Client: This site mixes an exposed strand edge and hydrophobic side chains with several acids and a lysine. How does a nanobody cover the greasy parts while satisfying the polar ones? The target is an acetyl xylan esterase domain-containing protein from Halobacteriales.

Target: MRGLAELANRSDEALGYRTCHTLQLHAQLFGRSLVGDRVWDVTCLLDFIEERSDIDDDRILVTGHSSGGAVALFSAAIDERIDAVAISSYFCTFEESIAAIDHCECNYVPGIAELGEQYDIAGLIAPRPFVATNGVEDDIFPIEGTKRAFERLQSIYTAAGAPEQCTLYIGDGGHEYYPDGVWPFVDDHF

Starting nanobody: QVQLVESGGGLVQAGGSLKVSCAASGRTLGLKTVAWFRQAPGKEREFVSGIDRSGRTQYADSVKGRFTISRDNTKNTVSLQMDSLKPEDTAVYYCAATSILIKSMDYEELFDYWGQGTQVTVSS

Predicted starting complex, target first:
């Protein structure tokens, strides 16, 4: 019933901060970024799923945490085959997060700030179901930036005729996964 | 633009009951969480109770077992039934709403829309 495109990846934690730094810099030598490479991997997985007759590819949810949340966001923004997205501990303005606070280099997409803010990119997903989950105490995706980004996204979703299709859940902790915000969203919209 | 209007406040004897209601109007489809806060003279505003669109509720310790929050989606109203009232419950009661879901609803900075408040006075 669900596709194989669900992505919950915490690879940066497993590889350490130094590995993320080196991998991003190496990708830049070839005019790429880690986010771009990982979004390409999602695209390839979706191509694979379409070739299989035994997979229901009209109910695809992509989810990711932290840098995996960035991959989920950008994948859903550029690929309409993704039916819904759940972003864990990434959603915020670029201004108040990756532009103001030290992050693993894998969160940086060269030139992205000239194109728009994170909420503009998330707006490309409208009217498809969107949930972001963030912690009130997250010190690298601060709640004030997350609230501001969601206010802007909600305006975009309202203009698209779908004000109920975007949701923000705020948990009590910091930079962590909040499953209580995702499960009810899936039940309500997917 | 969301507008919140509280009603049902008044004077009541200690041990009595009162029901306050919050009616929401305007662009209400995006509202996810509604809460009651209260402010007694000379004190900081404090959380009383909240309810979200899934029906999940929360209560401040000082009102648990005495107050019951409920909502009526057909009328866009949220009500707070207050039983066993004490003089310490005397306050202006404010309705607040937001378009986000919140695990702990007592974080008042996450509420974007506020009503004018309704006075509840509990005489001894």
């Amino acid at each position: 019933m669900r596709g194989l495109a669900e992505l919950a990846n915490r690879s940066d934690e497993a590889l350490g901060y130094r590995t993320c730094h080196t991998l991003q810099l190496h990708a830049q030598l070839f005019g790429r970024s880690l986010v771009g490479d990982r979004v390409w991997d999602v695209t390839c997985l979706l191509d694979f799923i379409e070739e299989r007759s035994d997979i229901d590819d009209d109910r695809i949810l992509v989810t990711g945490h932290s840098s995996g949340g960035a991959v989920a966001l950008f994948s859903a923004a550029i690929d309409e085959r993704i039916d819904a997205v759940a972003i864990s501990s990434y959603f915020c303005t670029f201004e108040e997060s990756i532009a103001a606070i030290d992050h693993c280099e894998c969160n940086y997409v060269p030139g992205i700030a000239e194109l728009g803010e994170q909420y503009d990119i998330a707006g490309l997903i409208a009217p498809r179901p969107f949930v972001a989950t963030n912690g009130v105490e997250d010190d690298i995706f601060p709640i004030e930036g997350t609230k501001r980004a969601f206010e802007r996204l909600q305006s975009i979703y309202t203009a698209a005729g779908a004000p109920e299709q975007c949701t923000l859940y705020i948990g009590d902790g910091g930079h962590e996964y909040y499953p209580d915000g995702v499960w009810p969203f899936v039940d309500d919209h997917f | 633009q969301v507008q919140l209007v509280e009603s049902g406040g008044g004077l009541v004897q200690a041990g009595g009951s009162l029901k306050v209601s919050c009616a929401a109007s305007g662009r209400t489809l995006g509202l996810k969480t509604v809460a009651w806060f209260r402010q007694a003279p000379g004190k900081e505003r404090e959380f009383v109770s909240g309810i979200d669109r899934s029906g999940r509720t929360q209560y401040a310790d000082s009102v648990k077992g005495r107050f019951t929050i409920s909502r009526d989606n057909t009328k866009n109203t949220v009500s707070l039934q207050m039983d066993s009232l004490k003089p310490e419950d005397t306050a202006v009661y404010y309705c607040a709403a937001t378009s986000i879901l919140i695990k702990s609803m007592d974080y008042e900075e996450l509420f974007d829309y506020w009503g004018q408040g309704t006075q509840v006075t509990v005489s001894s």

Consultant: All structures and binding changes here are computed, not measured. Numbering runs sequentially along each chain, without an antibody scheme. The nanobody's CDR3 pairs its backbone with target L168 and I170, while its side chains reach the surrounding surface.

Client: What about G30V/Y107F in the nanobody? G30 in CDR1 grazes target Q154, and Y107 in CDR3 rests on target V136.

Consultant: Predicted affinity is about unchanged, so the start stays. F107 keeps the V136 contact, suggesting the hydroxyl is dispensable. V30 meets Q154, which loses its hydrogen bond with binder S99.

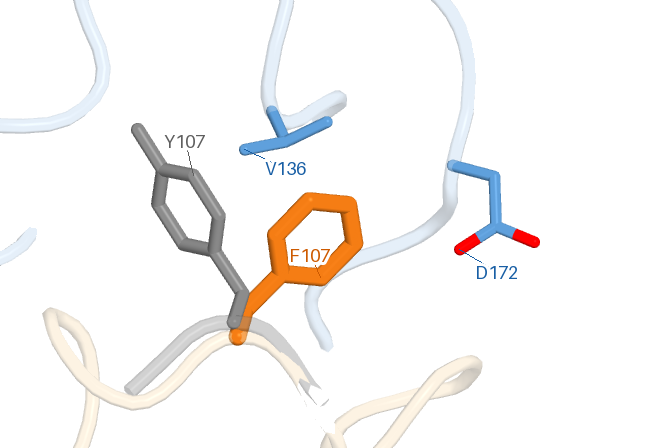
Y107F beside target V136 and D172, with the old side chain gray, the new orange and target residues blue. In every panel, a dashed line is a polar contact in that particular model; only those that persist from model to model count as bonds in the text.

Client: And R53G/Y107D? R53 in CDR2 brushes target D188, while Y107 covers V136.

Consultant: This candidate underperforms in silico. D107 hardly reaches V136, and binder D112 loses its salt bridge to target K147. An acid probably suits that hydrophobic spot poorly, though R53G may contribute.

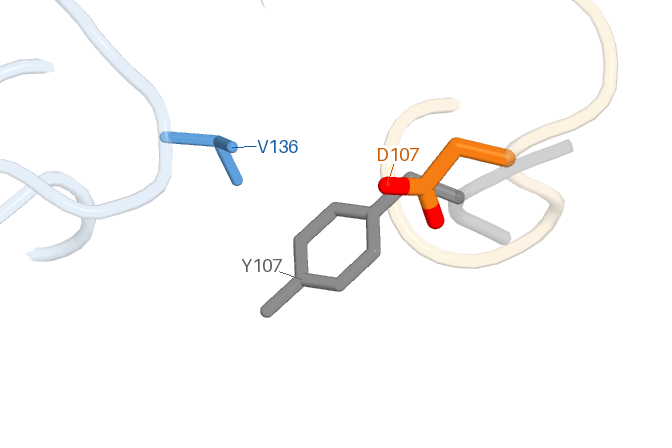
Y107D beside target V136.

Client: S99L/K103F? In CDR3, S99 hydrogen-bonds to target Q154. K103 pairs backbones with target I170, contacts G171 and D172, and forms a salt bridge with D180.

Consultant: It is strongly disfavored by the calculation. No reliable binding geometry emerges, so contacts cannot show which mutation is responsible.

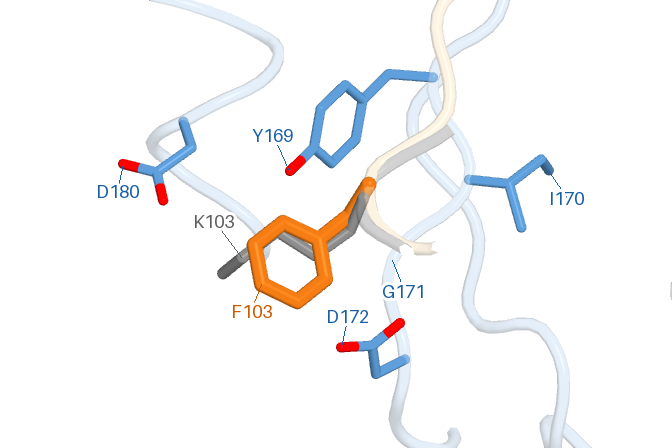
K103F laid onto the earlier pose, near target I170, D172 and D180.

Client: S99V/S104N? These CDR3 serines hydrogen-bond to target Q154 and D172, respectively.

Consultant: Predicted affinity decreases. V99 reaches target F150, but N104 only skims D172. The new packing apparently fails to repay the lost hydrogen bonds.

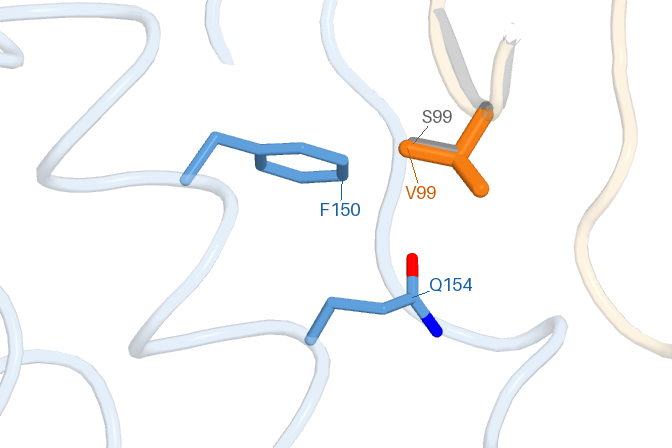
S99V beside target F150 and Q154.

Client: L29Q/L101E? L29 in CDR1 grazes target E164. L101 in CDR3 lies against target T167 and Y169, pairing backbones with L168 and I170.

Consultant: The predicted effect is neutral. E101 loses T167 but retains Y169 and the backbone bonds, which may explain the tolerance.

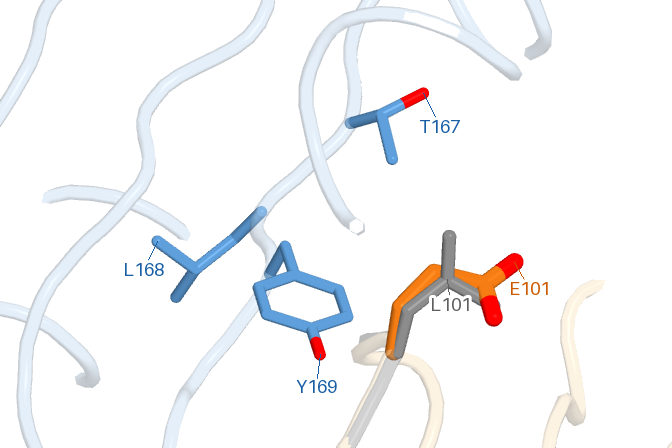
L101E beside target T167, L168 and Y169.

Client: K32Y/L101Y? K32 in CDR1 brushes target C166 and T167, and L101 lies along the same strand.

Consultant: The pair is predicted to weaken binding. Y32 has no stable partner and Y101 keeps leucine's contacts, leaving the decline unexplained.

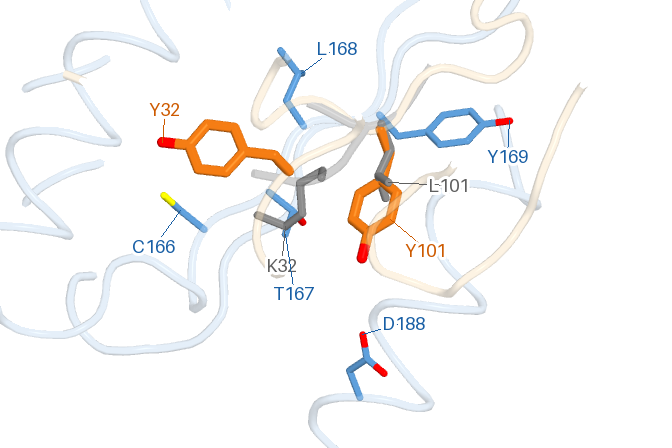
K32Y/L101Y near target C166, T167 and Y169.

Client: L29V/Y107D? L29 skims target E164, and Y107 leans on target V136.

Consultant: The predicted effect is negative. V29 settles against target P163 and E164, but V136 is largely uncovered and binder D112 again loses its salt bridge. The repetition points toward Y107D without isolating it.

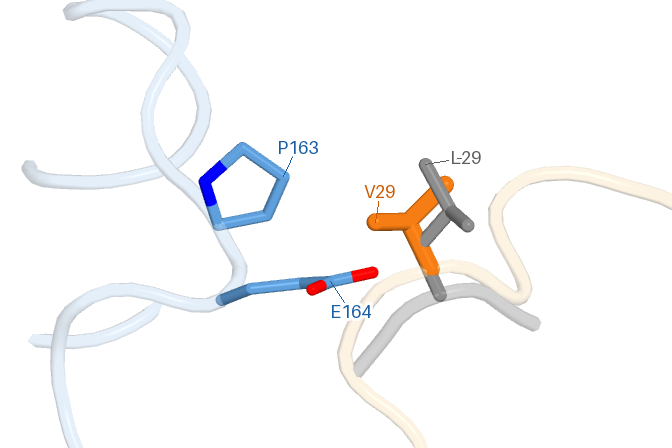
L29V beside target P163 and E164.

Client: K103R/D112G? These CDR3 residues form salt bridges with target D180 and K147, respectively.

Consultant: Predicted affinity decreases sharply. R103 preserves its bridge and backbone bond, whereas G112 has no lasting contact. Losing the acid opposite K147 is the likelier cause.

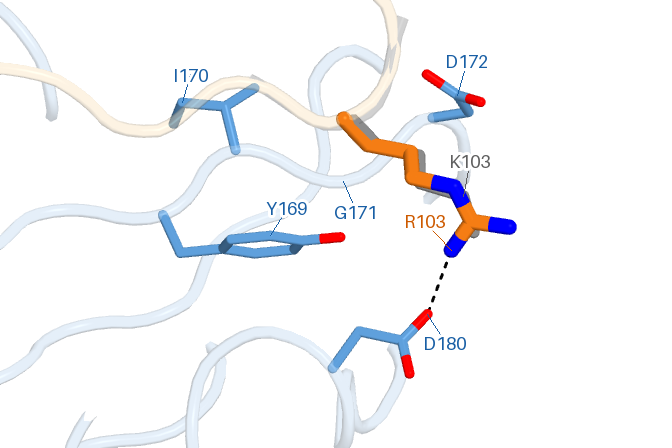
K103R near target Y169, D172 and D180.

Client: E109Q/L110K? In CDR3, E109's backbone hydrogen-bonds to target K147, and L110 sits against target K147 and I170.

Consultant: It underperforms badly in silico, with no dependable placement. A lysine on hydrophobic surface beside another lysine is plausibly costly, but the mutations are not separated.

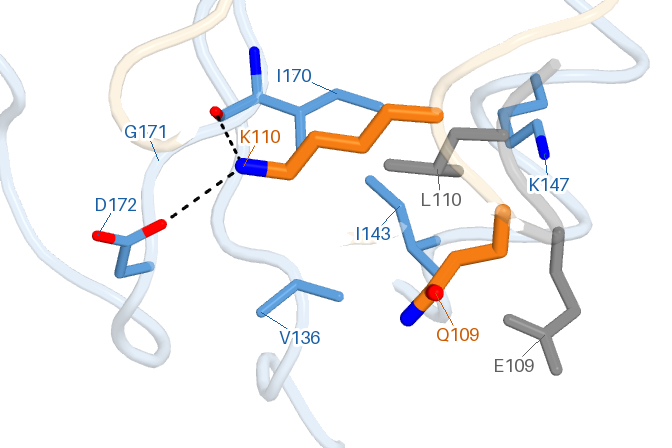
E109Q/L110K near target V136, K147 and I170.

Client: I100V/L101I? In CDR3, I100 contacts target F150 and L168, and L101 contacts target T167 and Y169.

Consultant: The calculation shows little difference, so the start remains the best design so far. V100 adds target I170, while I101 loses T167 but keeps the backbone pairing. Branching near the backbone generally suits strands.

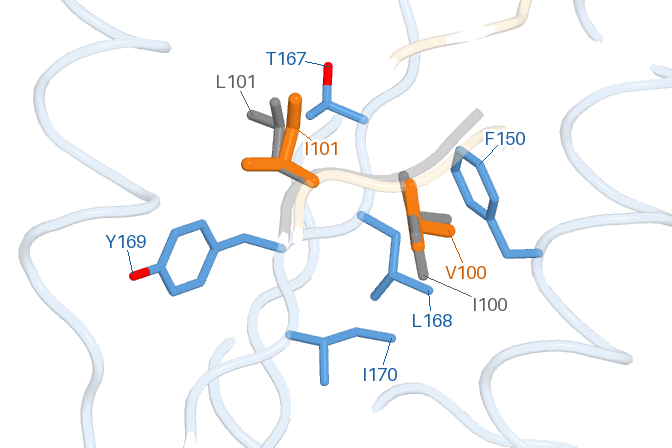
I100V/L101I near target F150, L168, Y169 and I170.

Client: G30Y/Y107R? G30 just reaches target Q154, and Y107 covers target V136.

Consultant: This candidate outperforms the start in silico, and both mutations carry forward. Y30 contacts target Q154, T158 and P163, hydrogen-bonding to T158. R107 keeps V136 and adds a salt bridge to target D172, as arginine offers both a hydrocarbon stem and a charge. Either gain could be responsible.

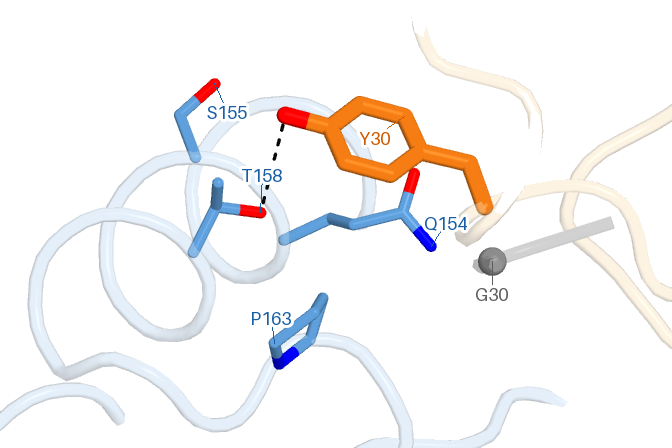
G30Y beside target Q154, T158 and P163.

Client: S99N/I100V? S99 now only brushes target F150 and Q154, while I100 rests on F150 and L168.

Consultant: Predicted affinity increases, and both are kept. N99 lies against F150, V100 adds target I170, and binder R53 gains a salt bridge with target E164. A closer fit around F150 may help, though neither mutation earns sole credit.

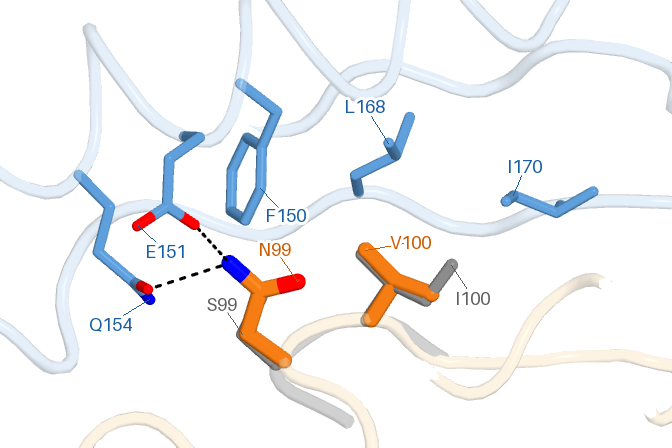
S99N/I100V near target F150, Q154, L168 and I170.

Client: V100I/S104N? V100 touches target F150, L168 and I170, and S104 hydrogen-bonds to target D172.

Consultant: It is disfavored by the calculation. I100 trades I170 for target K147, and N104 loses the hydrogen bond, as before. Serine's shorter reach may fit D172 better.

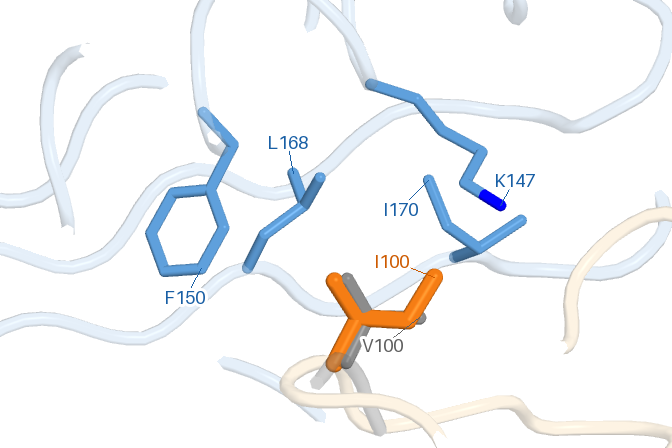
V100I near target K147, F150, L168 and I170.

Client: K32Y/L101I? K32 now hydrogen-bonds to target C166's backbone, and L101 still contacts target T167 and Y169.

Consultant: The pair is predicted to strengthen binding and joins the best design so far. I101 keeps leucine's contacts, and Y32 makes no steady ones. Binder L31 gains target P163 and E164, and binder R53 bonds to E164's backbone, while binder Y30 releases Q154 and T158. The benefit may therefore be indirect, through loop adjustments.

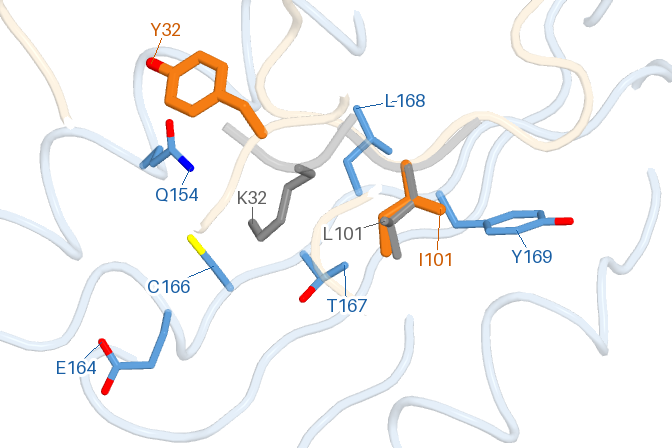
K32Y/L101I near target E164, C166, T167 and Y169.

Client: S104D/L110G? S104 bonds to target D172. L110 covers target V136 and I170, with a backbone bond to K147.

Consultant: The predicted effect is strongly negative. D104 puts an acid beside D172, and G110 loses leucine's contacts. Repulsion and lost packing probably both matter.

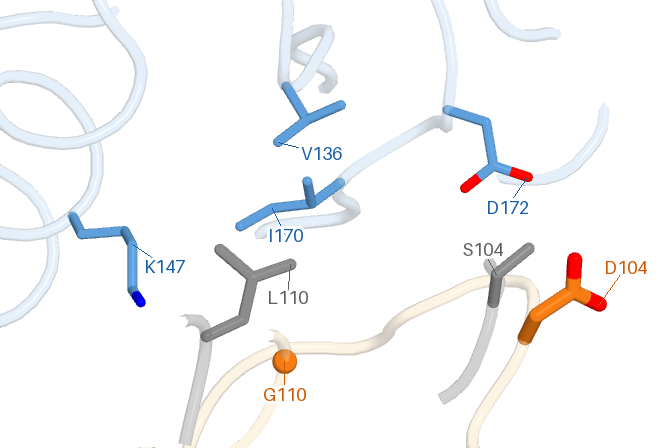
S104D/L110G near target V136, K147, I170 and D172.

Client: Y30D/L110Y? Y30 now grazes target P163 and E164, while L110 spans target V136 and I170.

Consultant: Predicted affinity decreases greatly. D30 has no stable contact, and Y110 keeps V136 but loses I170. The ring may fit less well than leucine, and an acid near E164 may add a cost.

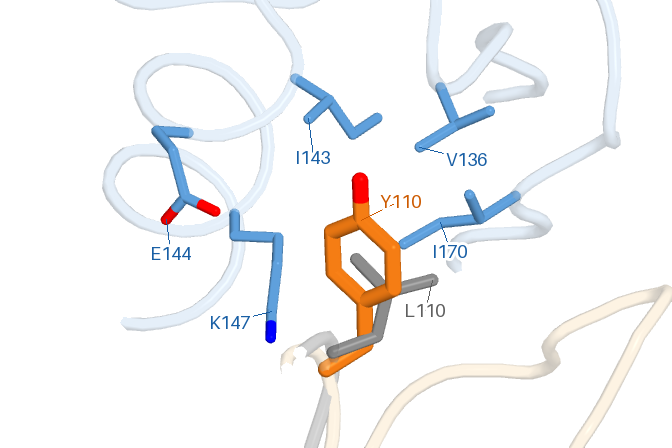
L110Y near target V136, K147 and I170.

Client: T98K/R107Y? T98 in CDR3 skims target K147, and R107 engages target V136 and D172.

Consultant: This candidate underperforms by a wide margin in silico. K98 gains a salt bridge with target E151 but lies against positively charged K147. Y107 loses the D172 bridge, binder N99 loses target Q154, and binder D112 approaches acidic target E144. Together these probably outweigh the gain.

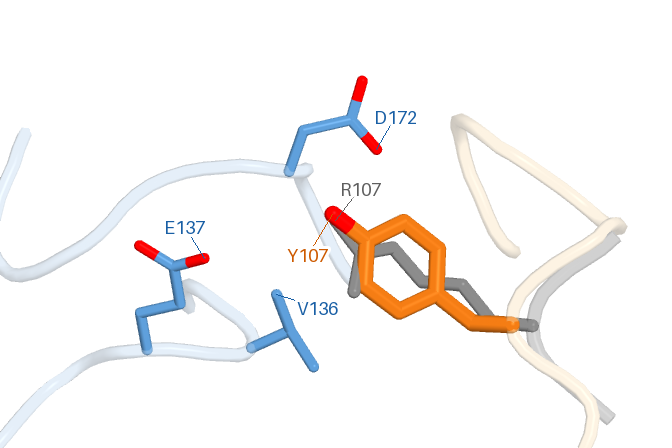
R107Y beside target V136, E137 and D172.

Client: L29I/K103E? L29 has no steady partner. K103 lies along target Y169, G171 and D172, bonds to I170's backbone and bridges to D180.

Consultant: Predicted binding is about the same, so neither is kept. I29 remains unengaged. E103 sits near two acids yet retains the packing and backbone pairing, adding a hydrogen bond to D172's backbone. The D180 bridge thus appears dispensable.

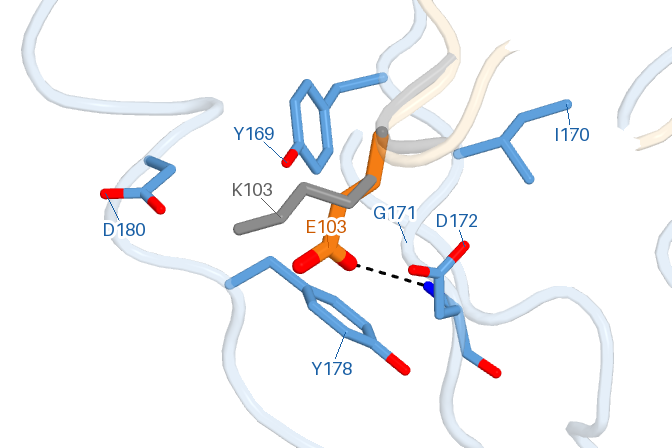
K103E near target Y169, I170, D172 and D180.

Client: Which design is best overall?

Consultant: The one carrying G30Y/K32Y/S99N/I100V/L101I/Y107R, which far outperforms the start in silico and has a confidently predicted interface.

Final nanobody: QVQLVESGGGLVQAGGSLKVSCAASGRTLYLYTVAWFRQAPGKEREFVSGIDRSGRTQYADSVKGRFTISRDNTKNTVSLQMDSLKPEDTAVYYCAATNVIIKSMDREELFDYWGQGTQVTVSS

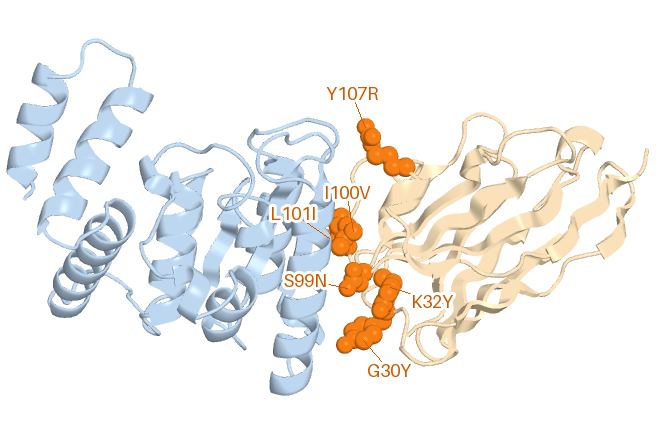
The final complex, with the target pale blue, the binder pale orange and side chains that differ from the start as orange spheres.

Client: What does this target want from a binder?

Consultant: The predictions favor a CDR3 whose backbone at 101 and 103 pairs with target L168 and I170, with some freedom in those side chains. Aliphatic binder residues V100 and L110 cover the hydrophobic patch of target V136, F150, L168 and I170.

Around that core, they favor matched polar groups: binder N99 for target Q154, a small hydroxyl at 104 and arginine at 107 for target D172, and an acid at 112 for target K147. Binder L31 and R53 support the edge near target E164.

Disfavored candidates carry glycine, lysine or tyrosine at 110, aspartate at 104 or 107, asparagine at 104, lysine at 98, glycine at 112, or S99L/K103F. Since all mutations come in pairs, these preferences for individual positions remain inferences.